Client: The target is the lysine N-acyltransferase MbtK from Nocardioidaceae: MGRPPRRRGGARRPPPPRPAGRLGCRRRPAARAPRRPPPGEPVNVSLRPVDPAADAPTITRWVVADRASFWGMGDLGVEDVAQIYGYIDEQDHLASYVFEVDAAPVGLLQTYDPEVDEIGAFYDRRPGDVGVHLLLSDDPARIGRTAEVLAAGFRFLTALPGMQRLVLEPDARNEASLALLDRLGAERGPLVDLRTSISEKPAQFYFFDRQRALDVASSGEQC

The starting minibinder is: MEEKKERKLVSEREVTLSGYRFLARLFRDGDELAVSLYSLNGELFLEAVLSSGGKISKFPRPDDAEFSKGLSPEERRKIRIEFLAHFLR

A model of the two together, with the target as the first chain:
Amino acid sequence: MGRPPRRRGGARRPPPPRPAGRLGCRRRPAARAPRRPPPGEPVNVSLRPVDPAADAPTITRWVVADRASFWGMGDLGVEDVAQIYGYIDEQDHLASYVFEVDAAPVGLLQTYDPEVDEIGAFYDRRPGDVGVHLLLSDDPARIGRTAEVLAAGFRFLTALPGMQRLVLEPDARNEASLALLDRLGAERGPLVDLRTSISEKPAQFYFFDRQRALDVASSGEQC
Amino acid sequence: MEEKKERKLVSEREVTLSGYRFLARLFRDGDELAVSLYSLNGELFLEAVLSSGGKISKFPRPDDAEFSKGLSPEERRKIRIEFLAHFLR
């Protein structure tokens, strides 16, 4: 096996753009009635880079939970997680961000450059492809807010320089993820035995072309 | 060396982790996938076992193998961290 290591610098890891949904298209609360308990009260969803040391306790709790079984979890400790995300932060072709709903962390958005990452060898890449992995927690701030969080995530992703298509490849056994991507209108790609140097899974590729990603990005603006 | 009865090699590839070269072998045993890093001299360095669904069911630790003893604790830690990062992506 003479394959060179994957050391090519890839996609930049810019700081996230200013949060797009901060004040959104809220029409105003001319209504003075109590807003409790209306579900769907407008919220501020933003993304920020992972802080490996500060976010490690929260990320550890998320990735060891049963809902995150397809993220490759095990008995990871907080120190391990801090060091893993420190390593990720050093890689030019990887980036990790925290979703926040009204400043409460609720999930992760991670990007990779398919031109550099081994995953890119398993499908027909196109210029402007951005690889994406998402993890949404069951934390109270996330409950009932999935649409707003995804819209904010897609706004962030469509604002990345040169993005033309989003690429996701969940484990085909992760029925919840497949159902979500189908519902969001992603194009189903190939189903492959995704066998990289270190890992293997049955992966169902999904794509959002730029227009479809923009449609998802705008769906949370129905005020 | 005893061959594992139901463990089948499904992939063997050279990888470089933290500047060190390894042979990464993937073994399947039913619903479990064992991912093992061997030195180029054939000594086992790290192994993780993943259940169906990809959750690590056996966490990797550096062995007392001769290769591992030739590395500083910092070098072993860096290799282990890069190895684990492949599962949190």

Consultant: Every structure and binding change here is computed by a model, and none is measured.

Client: In which direction does L33N/G54T push predicted binding?

Consultant: Downward. The binder's L33, in strand 3, rests against target E200, whereas the more polar asparagine only grazes E200 and R173. Position 54, in strand 5, has little contact either way. Lost nonpolar packing may be the cost, though the two replacements can't be separated.

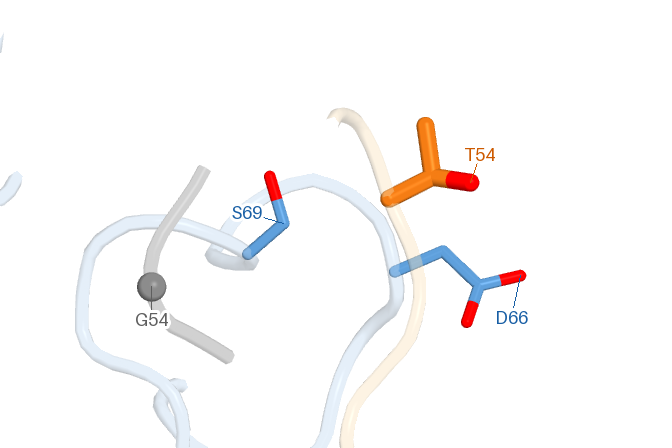
G54T near target D66 and S69, with the old binder laid onto the new pose, the old residue gray, the new one orange and the target's residues blue. The close-ups each come from a single predicted structure, whose polar contacts are dashed; some don't hold up in repeat predictions, and the text doesn't count them.

Client: Describe the change in predicted affinity resulting from T16Y.

Consultant: Predicted affinity falls. Neither threonine nor tyrosine holds a steady target contact from this spot in strand 1. Elsewhere, binder R89 trades target L94 for I119, and binder I56 picks up target G72. The contacts don't explain the drop.

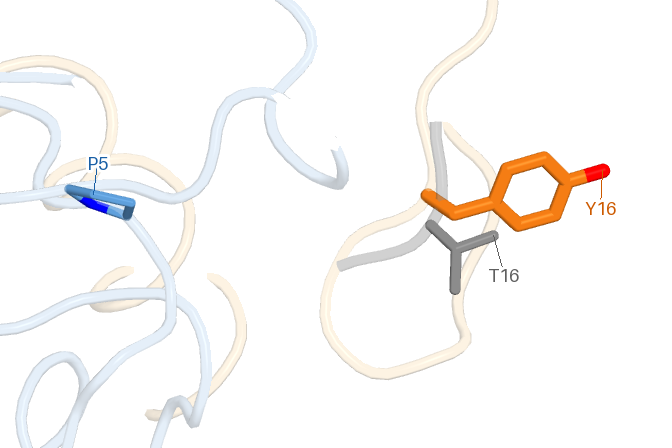
T16Y, with target P5.

Client: Weaker or stronger in the model: the binder with I81L/E82Y?

Consultant: Much weaker. Both sit in the binder's helix, where I81 lies against target Q83 and I84, and E82 touches and hydrogen-bonds to target Y87. With both replaced, no reliable binding arrangement emerges. A differently branched chain or a bulky ring may fit poorly against the target's helix.

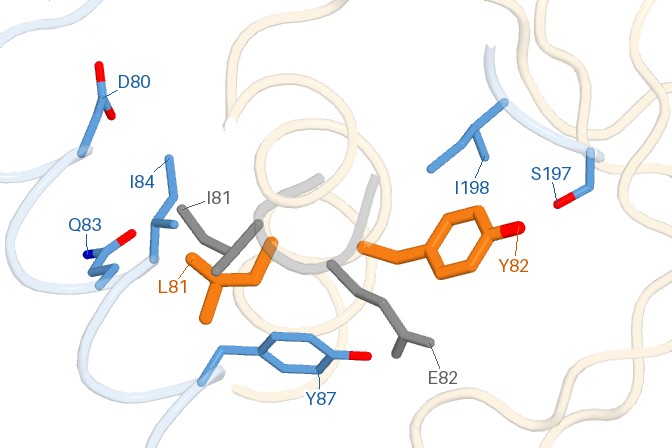
I81L/E82Y, with target Q83, I84 and Y87 among the residues drawn.

Client: Which way does I81V alone move predicted binding?

Consultant: Nowhere; it stays about level. Valine keeps the contacts with target Q83 and I84 and adds Y87, although binder R13 and R77 each lose a hydrogen bond. It branches close to the backbone as isoleucine does, which may let it fill the same place. The starting sequence remains the working design.

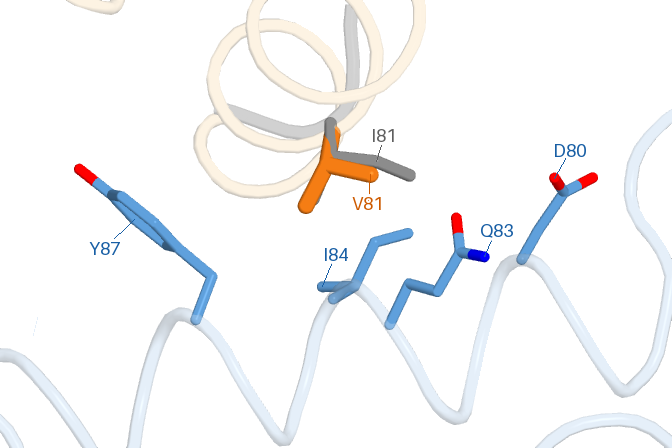
I81V, with target D80, Q83, I84 and Y87.

Client: What happens to predicted affinity with E12Y?

Consultant: It holds roughly steady. This strand 1 position has no lasting target contact with either side chain. Binder V10 and R28 gain contacts with target E200, while binder K55 loses its salt bridge to target D66, among other shifts that seem to even out. E12 stays.

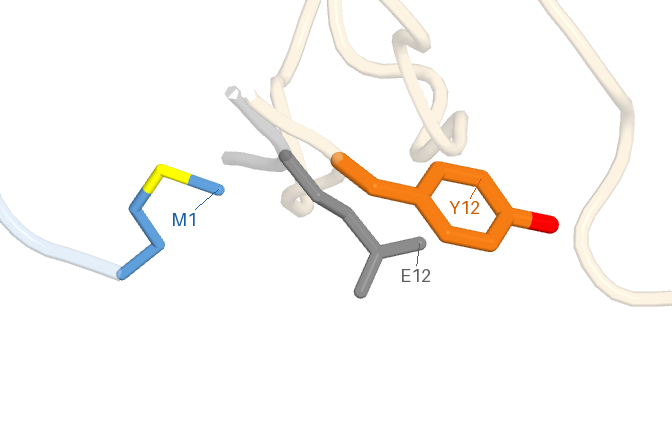
E12Y, with target M1.

Client: Is the binder with L84F predicted to be weaker or stronger?

Consultant: Far weaker. The binder's L84, in the helix, makes a hydrophobic contact with the target's I84. With phenylalanine, the model can't place the binder with confidence. Since both side chains are nonpolar, the likely trouble is the size and rigidity of the ring.

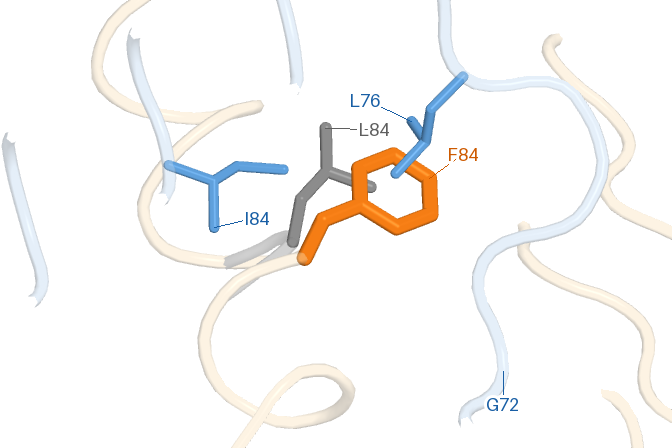
L84F, with target G72, L76 and I84.

Client: In which direction does R13T/T16V push modelled binding?

Consultant: Neither way, to speak of. Binder R13, in strand 1, forms a salt bridge with target E118 and a hydrogen bond to the backbone of R195. Threonine gives up both and leans on target S197, while V16 makes no steady contact. The arginine's bonds therefore look dispensable, but this design isn't carried forward.

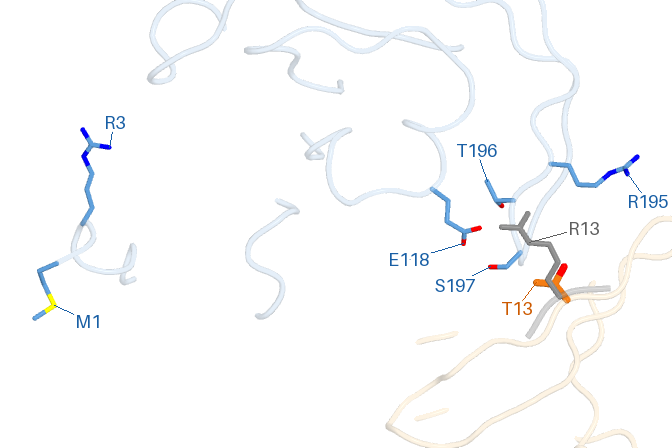
R13T, with target E118, R195 and S197 among the residues drawn.

Client: Describe the change in predicted affinity resulting from K55W/E82D.

Consultant: It falls sharply. Binder K55, in strand 5, pairs with target D66, and binder E82 bonds to target Y87. Tryptophan swaps charge for bulk, aspartate shortens the acid's reach, and no dependable complex results. Both of those bonds also vanish with E12Y at no apparent cost, so their loss is probably not the whole explanation.

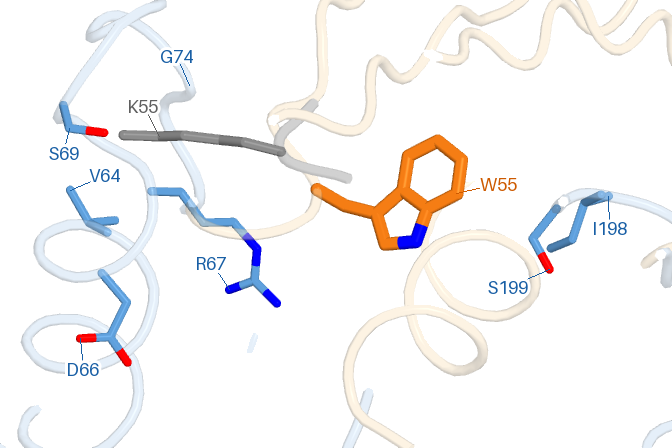
K55W, with target D66, S69 and G74 among the residues drawn.

Client: Weaker or stronger, by prediction: the binder with E14L/R28F?

Consultant: Weaker by a wide margin. Position 14, in strand 1, has no steady target contact before or after. Binder R28, in strand 2, forms a salt bridge with target E200, and phenylalanine offers nothing in its place. Leaving that acid without its partner is a plausible cause, though E14L may contribute.

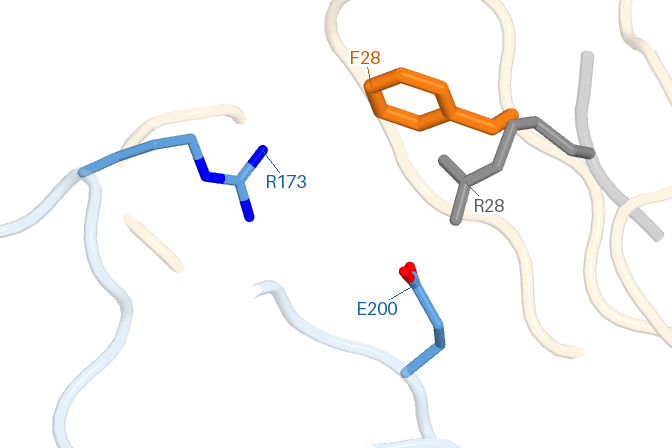
R28F, with target R173 and E200.

Client: Where does L26F take predicted binding?

Consultant: It stays about where it is. Binder L26, also in strand 2, covers target I198 and S199, and the ring keeps both while extending to E200. Binder R28 loses its salt bridge to E200, but binder R13 forms one instead. Perhaps that acid needs a positive partner and either will serve. The working design keeps L26.

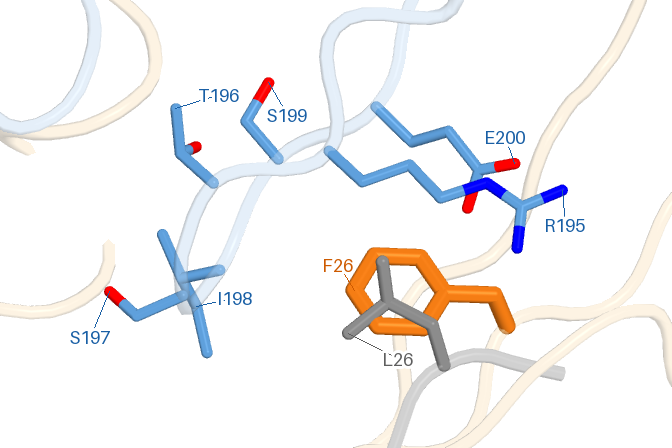
L26F, with target I198, S199 and E200 among the residues drawn.

Client: How does predicted affinity respond to R13K/L37T?

Consultant: It drops steeply. Lysine preserves the salt bridge to target E118 and touches S197, but loses the backbone bond to R195. Binder L37, in strand 3, only brushes target I198, and threonine has no steady contact. Because the design with R13T holds up, I suspect L37T, which may disturb the binder's own hydrophobic packing. Nothing isolates it, however.

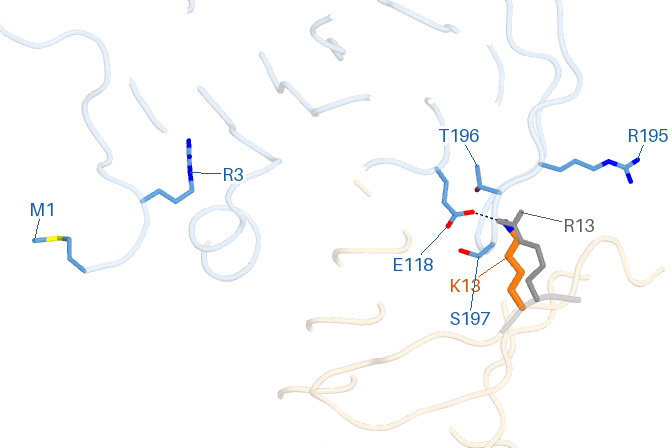
R13K, with target E118, R195 and S197 among the residues drawn.

Client: Is the binder with H86K expected to be weaker or stronger?

Consultant: Stronger. Histidine and lysine both lie against target I198 from this helix position, so the differences appear elsewhere. Binder R28 gains a hydrogen bond to the backbone of target E200, and the backbone of binder F87 gains one to target S199, while a few other contacts lapse. The flexible lysine may let this target loop settle more snugly. H86K enters the working design.

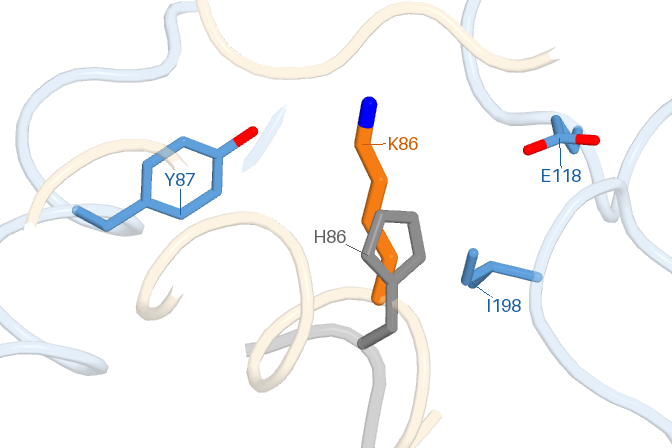
H86K, with target Y87, E118 and I198.

Client: In which direction does V10I/R89M push predicted binding from there?

Consultant: Downward. Position 10, in strand 1, keeps its backbone hydrogen bond to target R195. The binder's terminal R89 has a salt bridge to target D117 and a backbone bond to K201; methionine instead touches target I88 and bonds through its backbone to H133. The two hydrogen bonds gained with H86K also disappear. Losing the charge pair may matter, but V10I could share the blame.

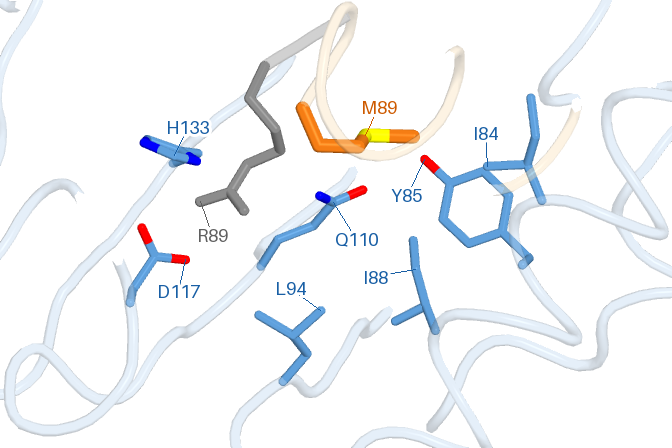
R89M, with target I88, D117 and H133 among the residues drawn.

Client: Describe the change in predicted affinity resulting from R80D/L84W/R89T.

Consultant: It falls a long way, and the model finds no convincing docked structure. In the helix, binder R80 pairs with the target's D80, so aspartate would set acid against acid. Tryptophan brings an even larger ring to the position where phenylalanine fares badly, and threonine can't form a salt bridge with target D117. Any of the three could contribute.

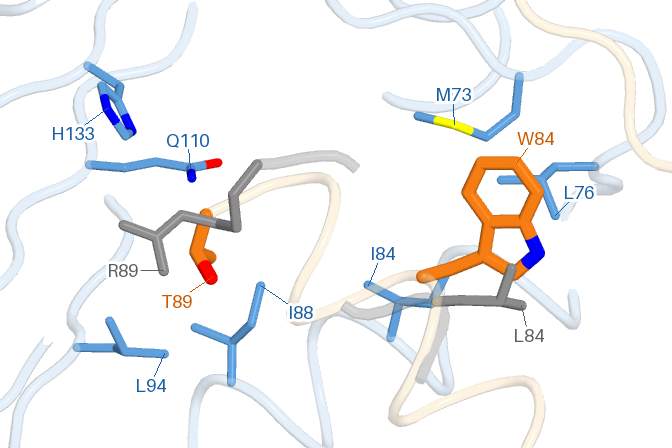
R89T and L84W, with target L76, I84, L94 and H133 among the residues drawn.

Client: Weaker or stronger in the model: the binder with T16V/K55T/F87L?

Consultant: Stronger. Binder K55, which now rests on target D75, gives way to a threonine that hydrogen-bonds to the backbone of target G72. In the helix, leucine retains phenylalanine's contacts with target I198 and S199, and V16 still has no steady partner. A short polar side chain seems well suited to the backbone of that glycine-rich loop, though the gain belongs to the trio. All three join the working design.

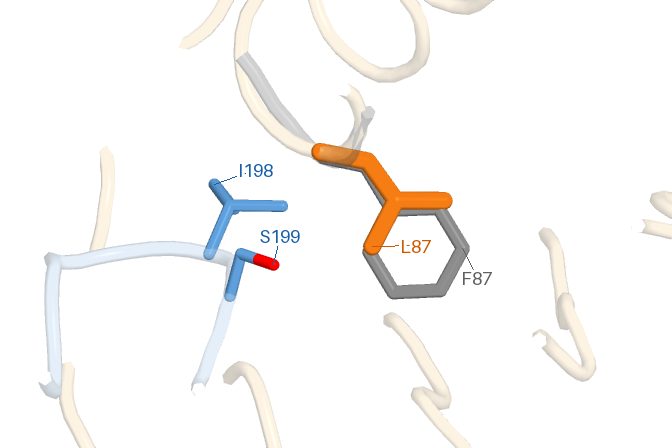
F87L, with target I198 and S199.

Client: Which way does I56A/L87F move predicted binding?

Consultant: Upward. Binder I56, in strand 5, only skims target D75, and alanine has no steady contact. Nearby, binder L50 now meets target G72, and binder G53 forms a backbone-to-backbone hydrogen bond with target M73. The restored F87 keeps its contact and backbone bond with target S199 but no longer covers I198. Trimming position 56 may let the strand approach the target's loop, although neither replacement is isolated. Both are kept.

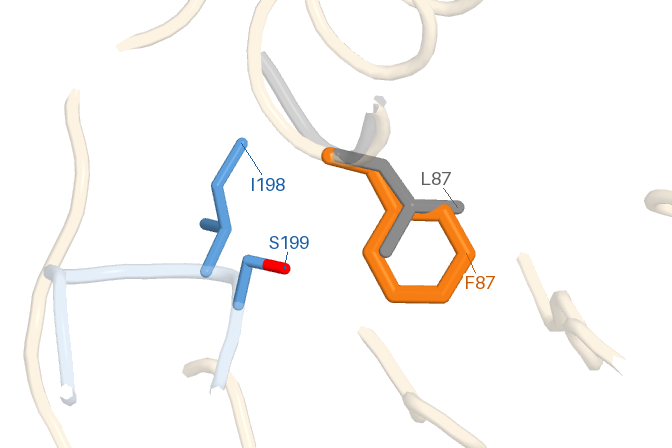
L87F, with target I198 and S199.

Client: Which design comes out best overall?

Consultant: That one, carrying T16V/K55T/I56A/H86K relative to the start. It has a confidently modelled interface and is predicted to bind far better. Its sequence is: MEEKKERKLVSEREVVLSGYRFLARLFRDGDELAVSLYSLNGELFLEAVLSSGGTASKFPRPDDAEFSKGLSPEERRKIRIEFLAKFLR

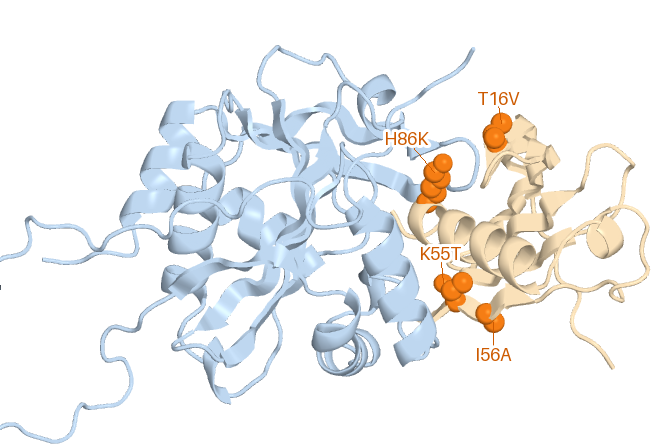
The whole final complex, with the target pale blue, the binder pale orange and the side chains that differ from the start as orange spheres.

Client: So what does this target want from a binder?

Consultant: The predictions favor a binder helix that meets target Q83, I84 and Y87 with modest nonpolar side chains: isoleucine or valine at 81, leucine at 84 and alanine at 85. Around the target's I198 and S199, they favor hydrophobic cover from binder V15, L26, L33 and F83, with lysine at 86 and phenylalanine or leucine at 87. The target's loop from G72 to G74 appears to suit small residues and backbone hydrogen bonds, as with binder G53 and T55 beside a trimmed A56. The best design also keeps binder R28, R80 and R89 opposite target E200, D80 and D117 respectively.

The clearest things to avoid are an aromatic ring at binder position 84 and tyrosine at 16. With less certainty, since these replacements come in combinations, the predictions also disfavor removing those three arginines, replacing E82, putting tryptophan at 55, and making L33 or L37 polar.